Student: The target is methylglyoxal synthase from Lactobacillaceae: MKIALIAHNNKKQELLNIAQQYSQVLKKQELFSTKQTGMEIHKIGISDIKLFKSGPEGGDIEVANMILKHDLDVLLFLIDPLSSHPHENDIQMLVRISNLHNVVFATNSATARVVLNSLQKHC

The starting design is a 93-residue minibinder: MSLEEKLLELFDILLDLYGKFNKKRFKEFFERAKKLKEENKENPEFQEAFDYLSKFYDKFMKTKPKSEEDKKERLRKIIFAHLRLLVVVLENQ

Where do they meet?

Tutor: Binder helices 1 and 4 rest on a largely helical target surface. The target offers nonpolar Ile61, Leu68, Met93 and Leu100, along with charged Asp60, Lys69, Asp90 and Arg96 and a loop bearing His87. All structures and binding changes here are computed predictions, not measurements. Each round is compared with the parent sequence, the best design so far.

Student: Might the L83R variant be expected to bind more poorly?

Tutor: Yes, far poorer binding is expected. Binder Leu83 on helix 4 rests against target Leu68 and Met93, and with arginine no reliable complex emerges. Burying a charge among those greasy side chains is probably too costly.

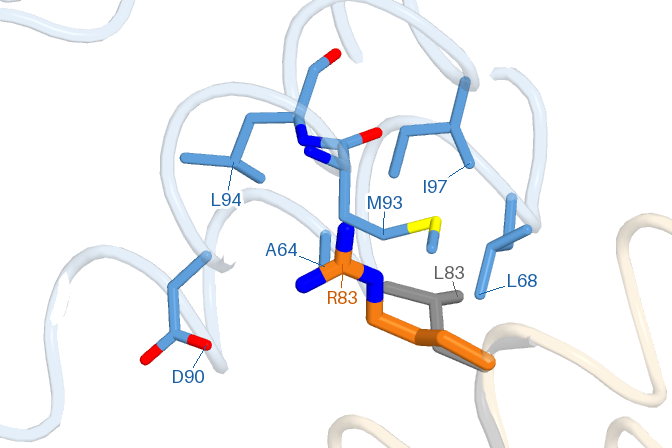
L83R overlaid on the parent's pose near target Leu68 and Met93, with the old side chain gray, the new orange and target residues blue. These views use one predicted model apiece and draw its polar contacts as dashes; only those that persist from model to model count as bonds in the text.

Student: Does F80L bring about stronger binding?

Tutor: No, predicted binding weakens sharply. Binder Phe80 on helix 4 spreads across target Ile61, Asp90 and Met93, whereas leucine reaches only Asp90. Lost coverage may contribute, though it need not be the whole explanation.

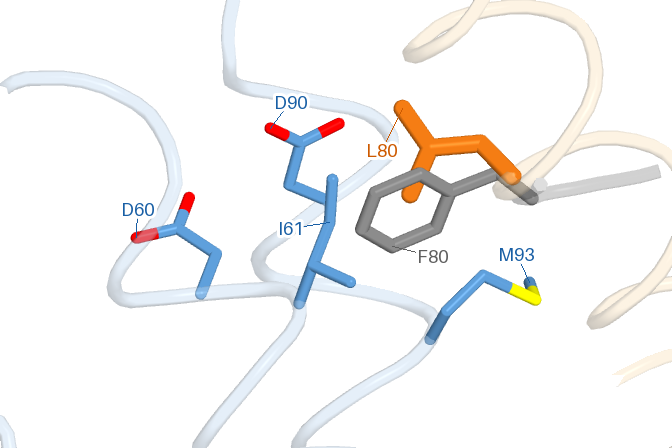
F80L with target Ile61, Asp90 and Met93.

Student: Does binding survive L15V + L83V + R84P intact?

Tutor: No, it is predicted to weaken greatly. Binder Val15 on helix 1 keeps leucine's contacts with target Ile61 and Asn65. Binder Val83 loses target Leu68, and Pro84 settles against target Met93, which arginine only grazed. Proline could disrupt helix 4, but no single mutation can be blamed.

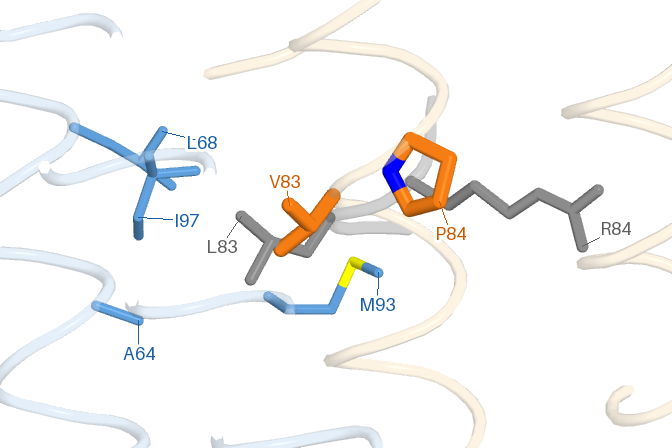
L83V and R84P with target Leu68 and Met93.

Student: Might D12W + V87E + L90M be expected to bind more poorly?

Tutor: Yes, much more poorly, with no dependable arrangement predicted. In the parent, binder Asp12 forms a salt bridge with target Lys69, while binder Val87 and Leu90 both touch target Leu100. Removing a charge pair and adding a charge beside a nonpolar residue could each hurt.

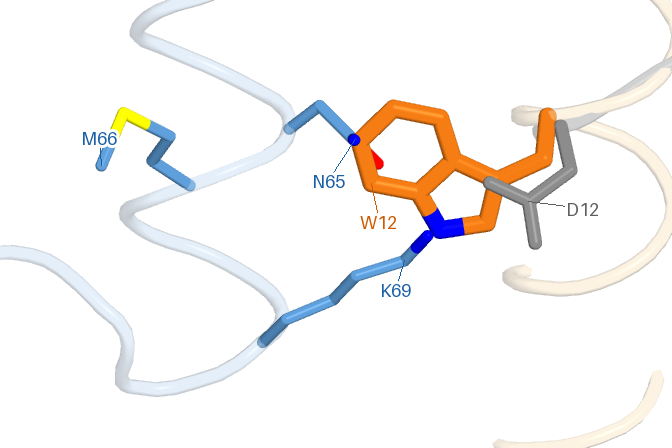
D12W overlaid on the parent's pose near target Asn65 and Lys69.

Student: Does F11Y + E73R + L83K strengthen binding?

Tutor: No, modelled binding falls steeply and the binder's placement becomes uncertain. In the parent, binder Phe11 lies against target Asn65 and Leu68, and binder Glu73 hydrogen-bonds to target His87. Lys83 again brings charge to a nonpolar patch, a plausible cause that this combination cannot isolate.

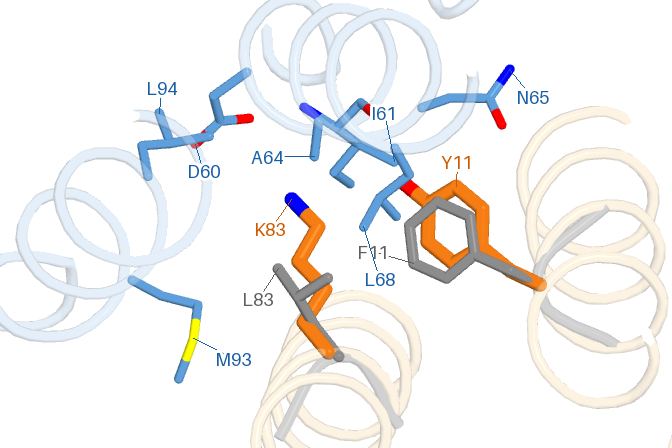
L83K and F11Y overlaid on the parent's pose near target Asn65, Leu68 and Met93.

Student: Does binding come through L15M + R84I + L90Q intact?

Tutor: No, it should be far weaker. Binder Met15 adds contact with target Glu62, Ile84 leans on target Met93, and Gln90 hydrogen-bonds to target His101 where leucine packed. Elsewhere, binder Leu8 and Val87 lose target Leu68 and Leu100, respectively. New contacts need not make a better interface.

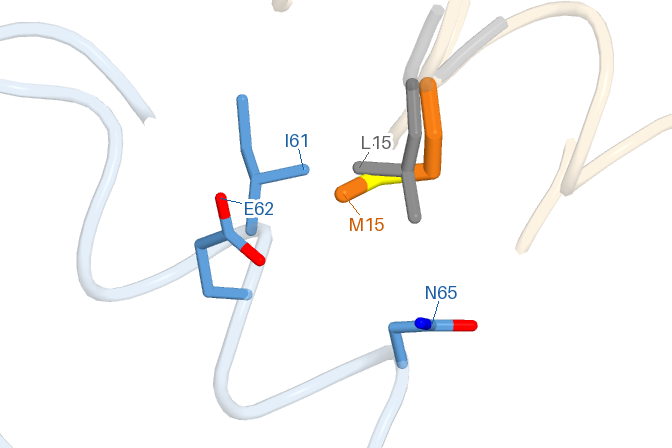
L15M with target Ile61, Glu62 and Asn65.

Student: Might V87E alone be expected to bind more poorly?

Tutor: Yes, a large drop is expected. Binder Val87 on helix 4 touches target Arg96 and Leu100. Glutamate gains a salt bridge to Arg96 but loses Leu100. The bridge may not repay the cost of drawing a carboxylate out of water into this partly nonpolar spot.

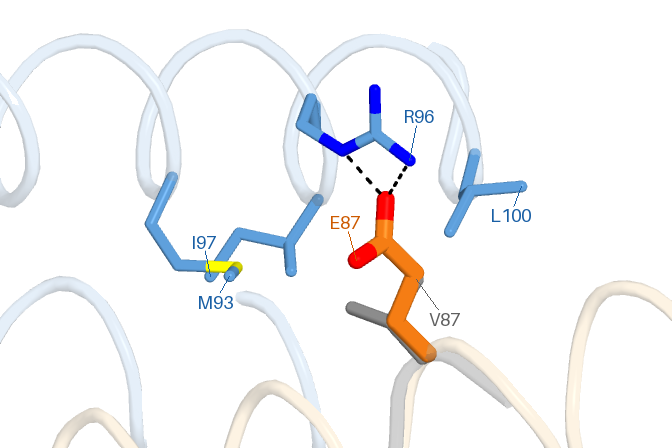
V87E with target Arg96 and Leu100.

Student: Does K72E bring about stronger binding?

Tutor: No, predicted binding roughly matches the parent sequence. Binder Lys72 on helix 4 only brushes target Ser54, and glutamate makes no lasting contact. Charge seems to matter little at this edge.

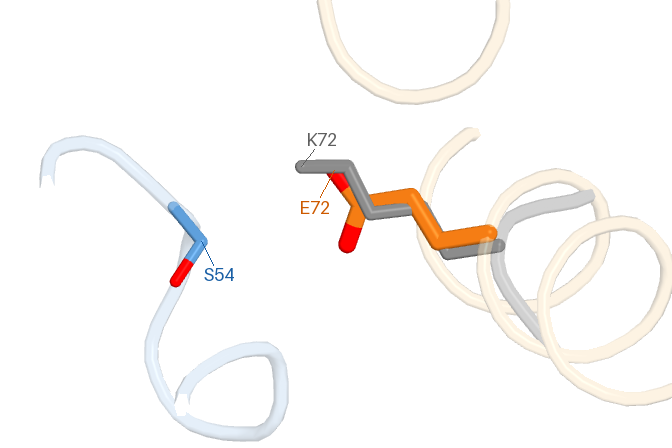
K72E with target Ser54.

Student: Does binding survive F80M intact?

Tutor: Yes, it is predicted to be about the same. Yet binder Met80, like leucine, keeps only target Asp90 and loses Ile61 and Met93. The contacts don't explain why methionine is tolerated and leucine isn't; its flexibility might help.

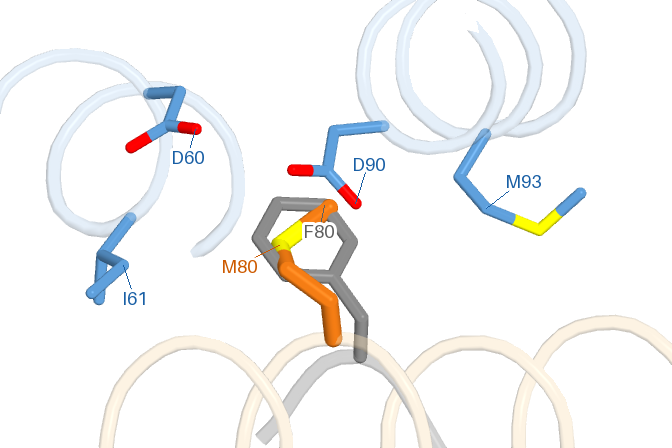
F80M with target Ile61, Asp90 and Met93.

Student: Might E91Y be expected to bind more poorly?

Tutor: Yes, poorer binding is expected. Binder Glu91 on helix 4 forms a salt bridge with target Arg96 and rests on Leu100. Tyrosine only skims both, so losing the charge pair is a likely cause.

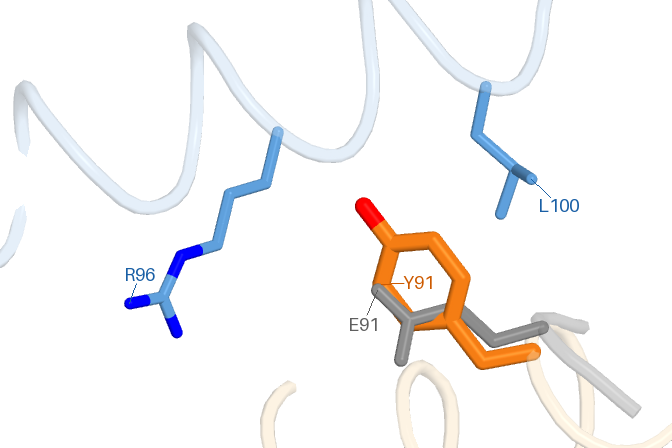
E91Y with target Arg96 and Leu100.

Student: Does L90I strengthen binding?

Tutor: No, modelled binding stays about level. Binder Leu90 lies against target Leu100 and His101, and isoleucine touches them only lightly. Close packing seems dispensable here, at least with another nonpolar residue.

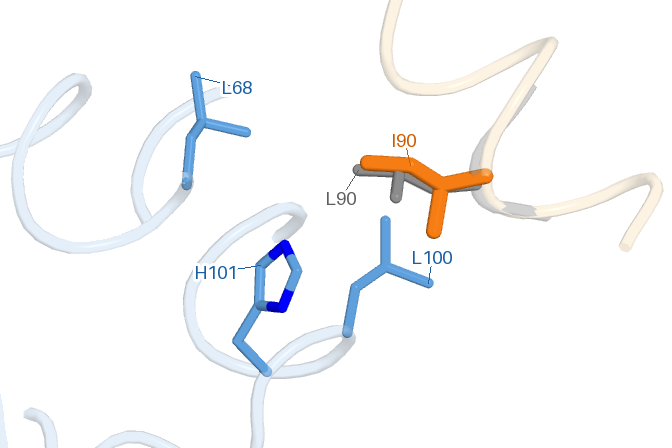
L90I with target Leu68, Leu100 and His101.

Student: Does binding survive V87A intact?

Tutor: Yes, and it is predicted to improve. Binder Ala87 keeps contact with target Arg96 and gives up Leu100, while binder Leu83 gains target Ala64. Glutamate also lost Leu100, so that loss alone hardly explains its result. A small, uncharged side chain may let helix 4 settle better. V87A enters the parent sequence.

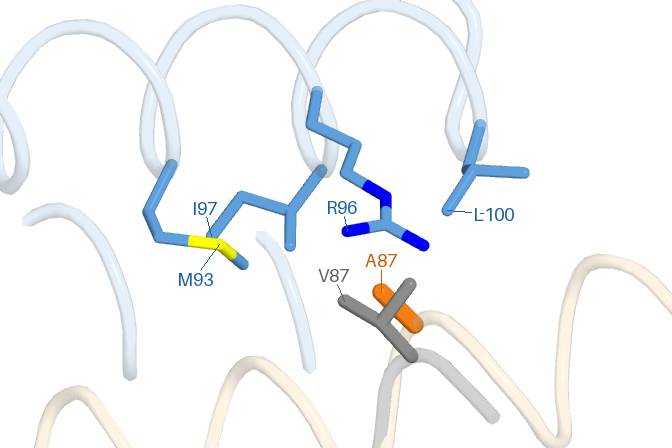
V87A with target Arg96 and Leu100.

Student: Might F11L be expected to bind more poorly?

Tutor: No, binding should be similar. On helix 1, binder Leu11 keeps target Asn65 but loses Leu68. Binder Leu15 and Tyr18 pick up target Ile61 and Ser54, respectively, which may compensate.

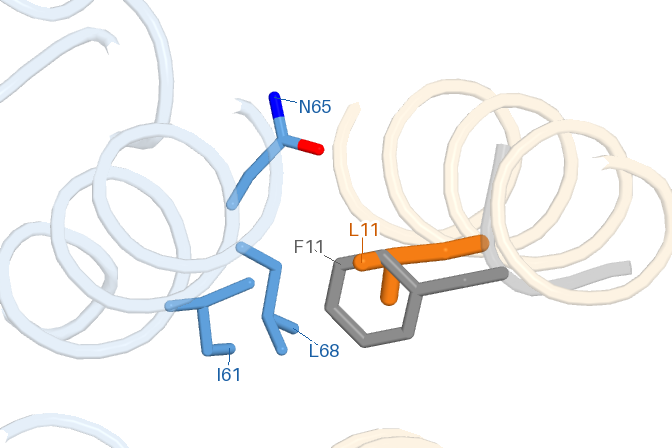
F11L with target Ile61, Asn65 and Leu68.

Student: Does F11E + F80L + R84P bring about stronger binding?

Tutor: No, predicted binding weakens drastically, and no trustworthy complex forms. The binder gives up the Phe11 ring beside target Leu68 and the Phe80 ring over target Ile61 and Met93, and takes a proline into helix 4. F80L was already damaging alone; the others' shares are unknown.

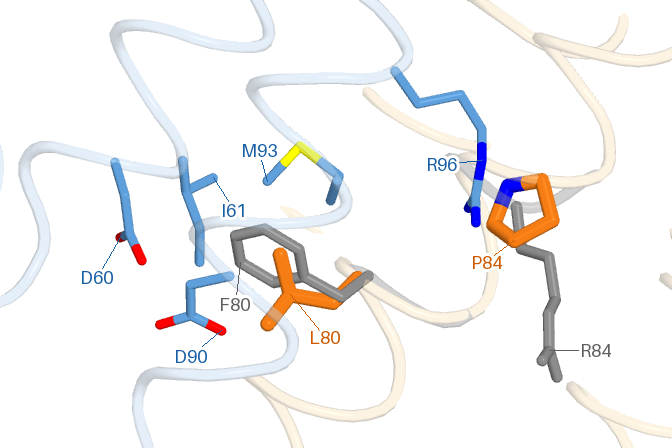
F80L and R84P with target Ile61, Met93 and Arg96.

Student: Does binding come through R76H intact?

Tutor: Yes, and it should be stronger. Binder Arg76 on helix 4 forms salt bridges with target Asp60 and Asp90 and hydrogen-bonds to His87 and the Glu57 backbone. Histidine hydrogen-bonds to both aspartates and packs against Asp60 and Ile61, while binder Phe80 gains target Leu94. The compact ring may satisfy the acids while allowing a closer fit. R76H is carried forward.

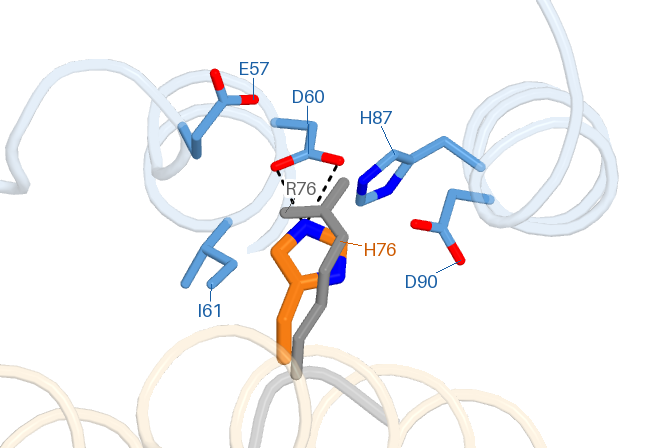
R76H with target Asp60, Ile61, His87 and Asp90.

Student: Might K62D be expected to bind more poorly?

Tutor: No, binding should be much the same. Binder position 62 on helix 3 has no persistent target contact as lysine or aspartate, which probably explains why reversing its charge does little.

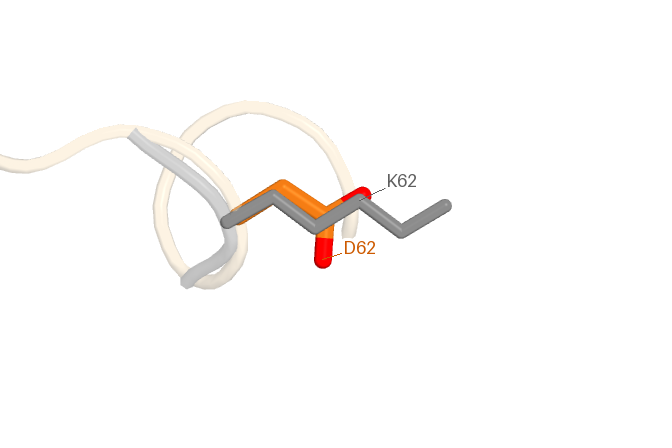
K62D, with no target residue near enough to draw.

Student: Does I79W strengthen binding?

Tutor: No, a severe loss is predicted. Binder Ile79 on helix 4 sits against target Ile61, and tryptophan leaves the complex without a convincing arrangement. Its large ring probably cannot fit there.

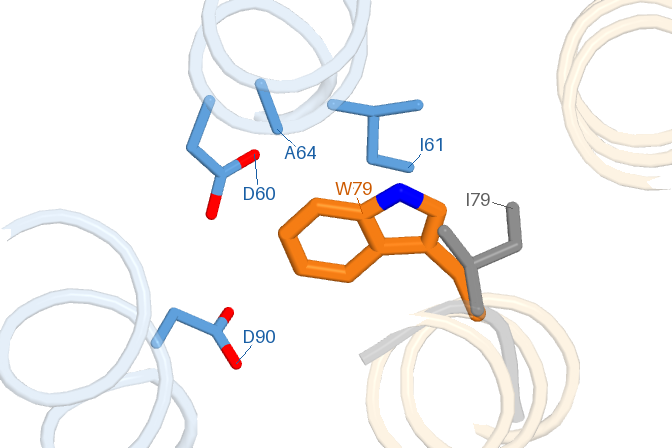
I79W overlaid on the parent's pose near target Asp60, Ile61 and Ala64.

Student: Does binding survive L3A + N40M + L83V intact?

Tutor: Yes, and predicted binding improves. Binder positions 3 and 40, on helices 1 and 2, make no steady target contact before or after. Binder Val83 trades target Ala64 for Met93 and Ile97 while keeping Leu68, and binder Phe80 gains Ala64. That repacking may help, but L83V is never tried alone and also appeared in a much weaker combination. All three mutations join the parent sequence.

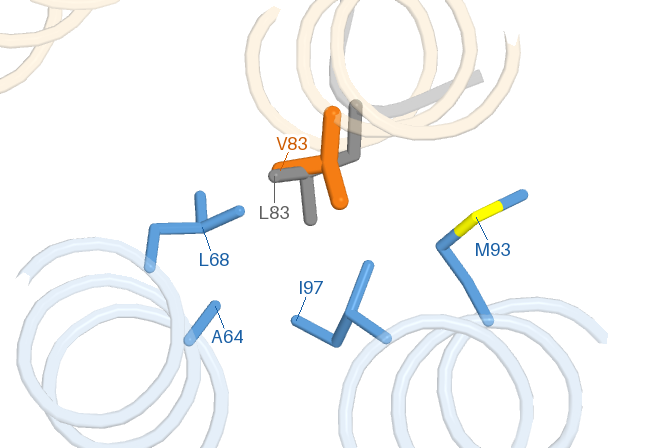
L83V with target Ala64, Leu68, Met93 and Ile97.

Student: Might E91F be expected to bind more poorly?

Tutor: Yes, far poorer binding is expected. Binder Phe91 still touches target Leu100 but cannot form the salt bridge to Arg96, and binder Val83 loses target Leu68. Both aromatic replacements suggest that the charge at 91 matters.

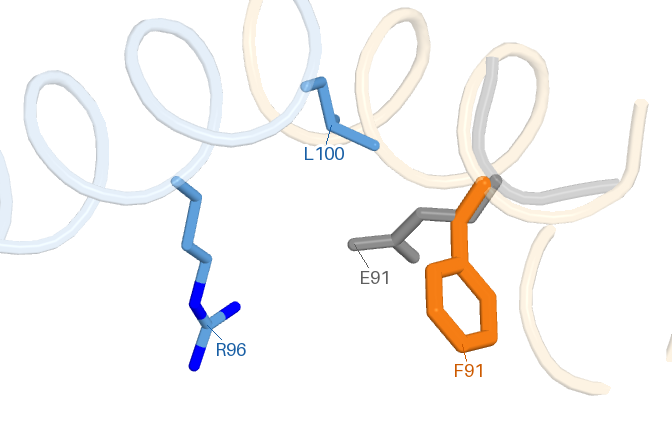
E91F with target Arg96 and Leu100.

Student: Which design is best overall?

Tutor: The one carrying L3A + N40M + R76H + L83V + V87A, with a confidently modelled interface and predicted binding far stronger than at the start: MSAEEKLLELFDILLDLYGKFNKKRFKEFFERAKKLKEEMKENPEFQEAFDYLSKFYDKFMKTKPKSEEDKKERLHKIIFAHVRLLAVVLENQ

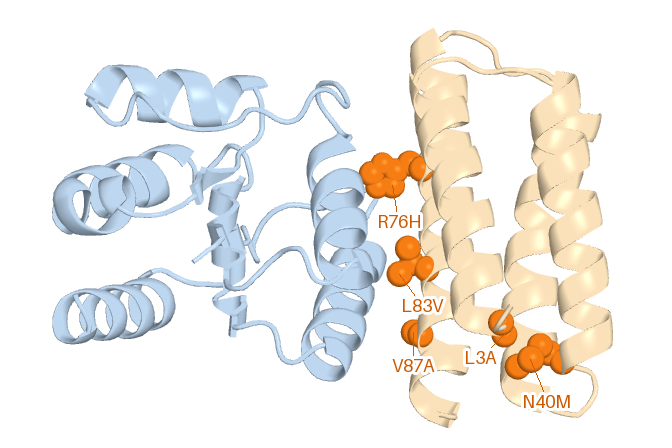
The final complex, with the target pale blue, the binder pale orange and side chains that differ from the start as orange spheres.

Student: What does this target want from a binder?

Tutor: The predictions favor a snug helix 4 with a nonpolar center and polar ends. At the center, they favor binder Ile79 against target Ile61, Phe80 or methionine near target Asp90, valine or leucine at 83 against target Leu68, and small Ala87 beside target Arg96. At the ends, they favor binder His76 hydrogen-bonding to target Asp60 and Asp90, and Glu91 pairing with target Arg96.

Helix 1 adds binder Phe11 or leucine near target Asn65, and Asp12 opposite target Lys69, although Asp12 is never changed alone. Binder position 90 accepts leucine or isoleucine, and 62 and 72 tolerate charge reversal.

The predictions disfavor tryptophan at binder position 79, leucine at 80, positive charge at 83, glutamate at 87 and aromatic rings at 91. Proline at 84 is also suspect, though it appears only in combinations.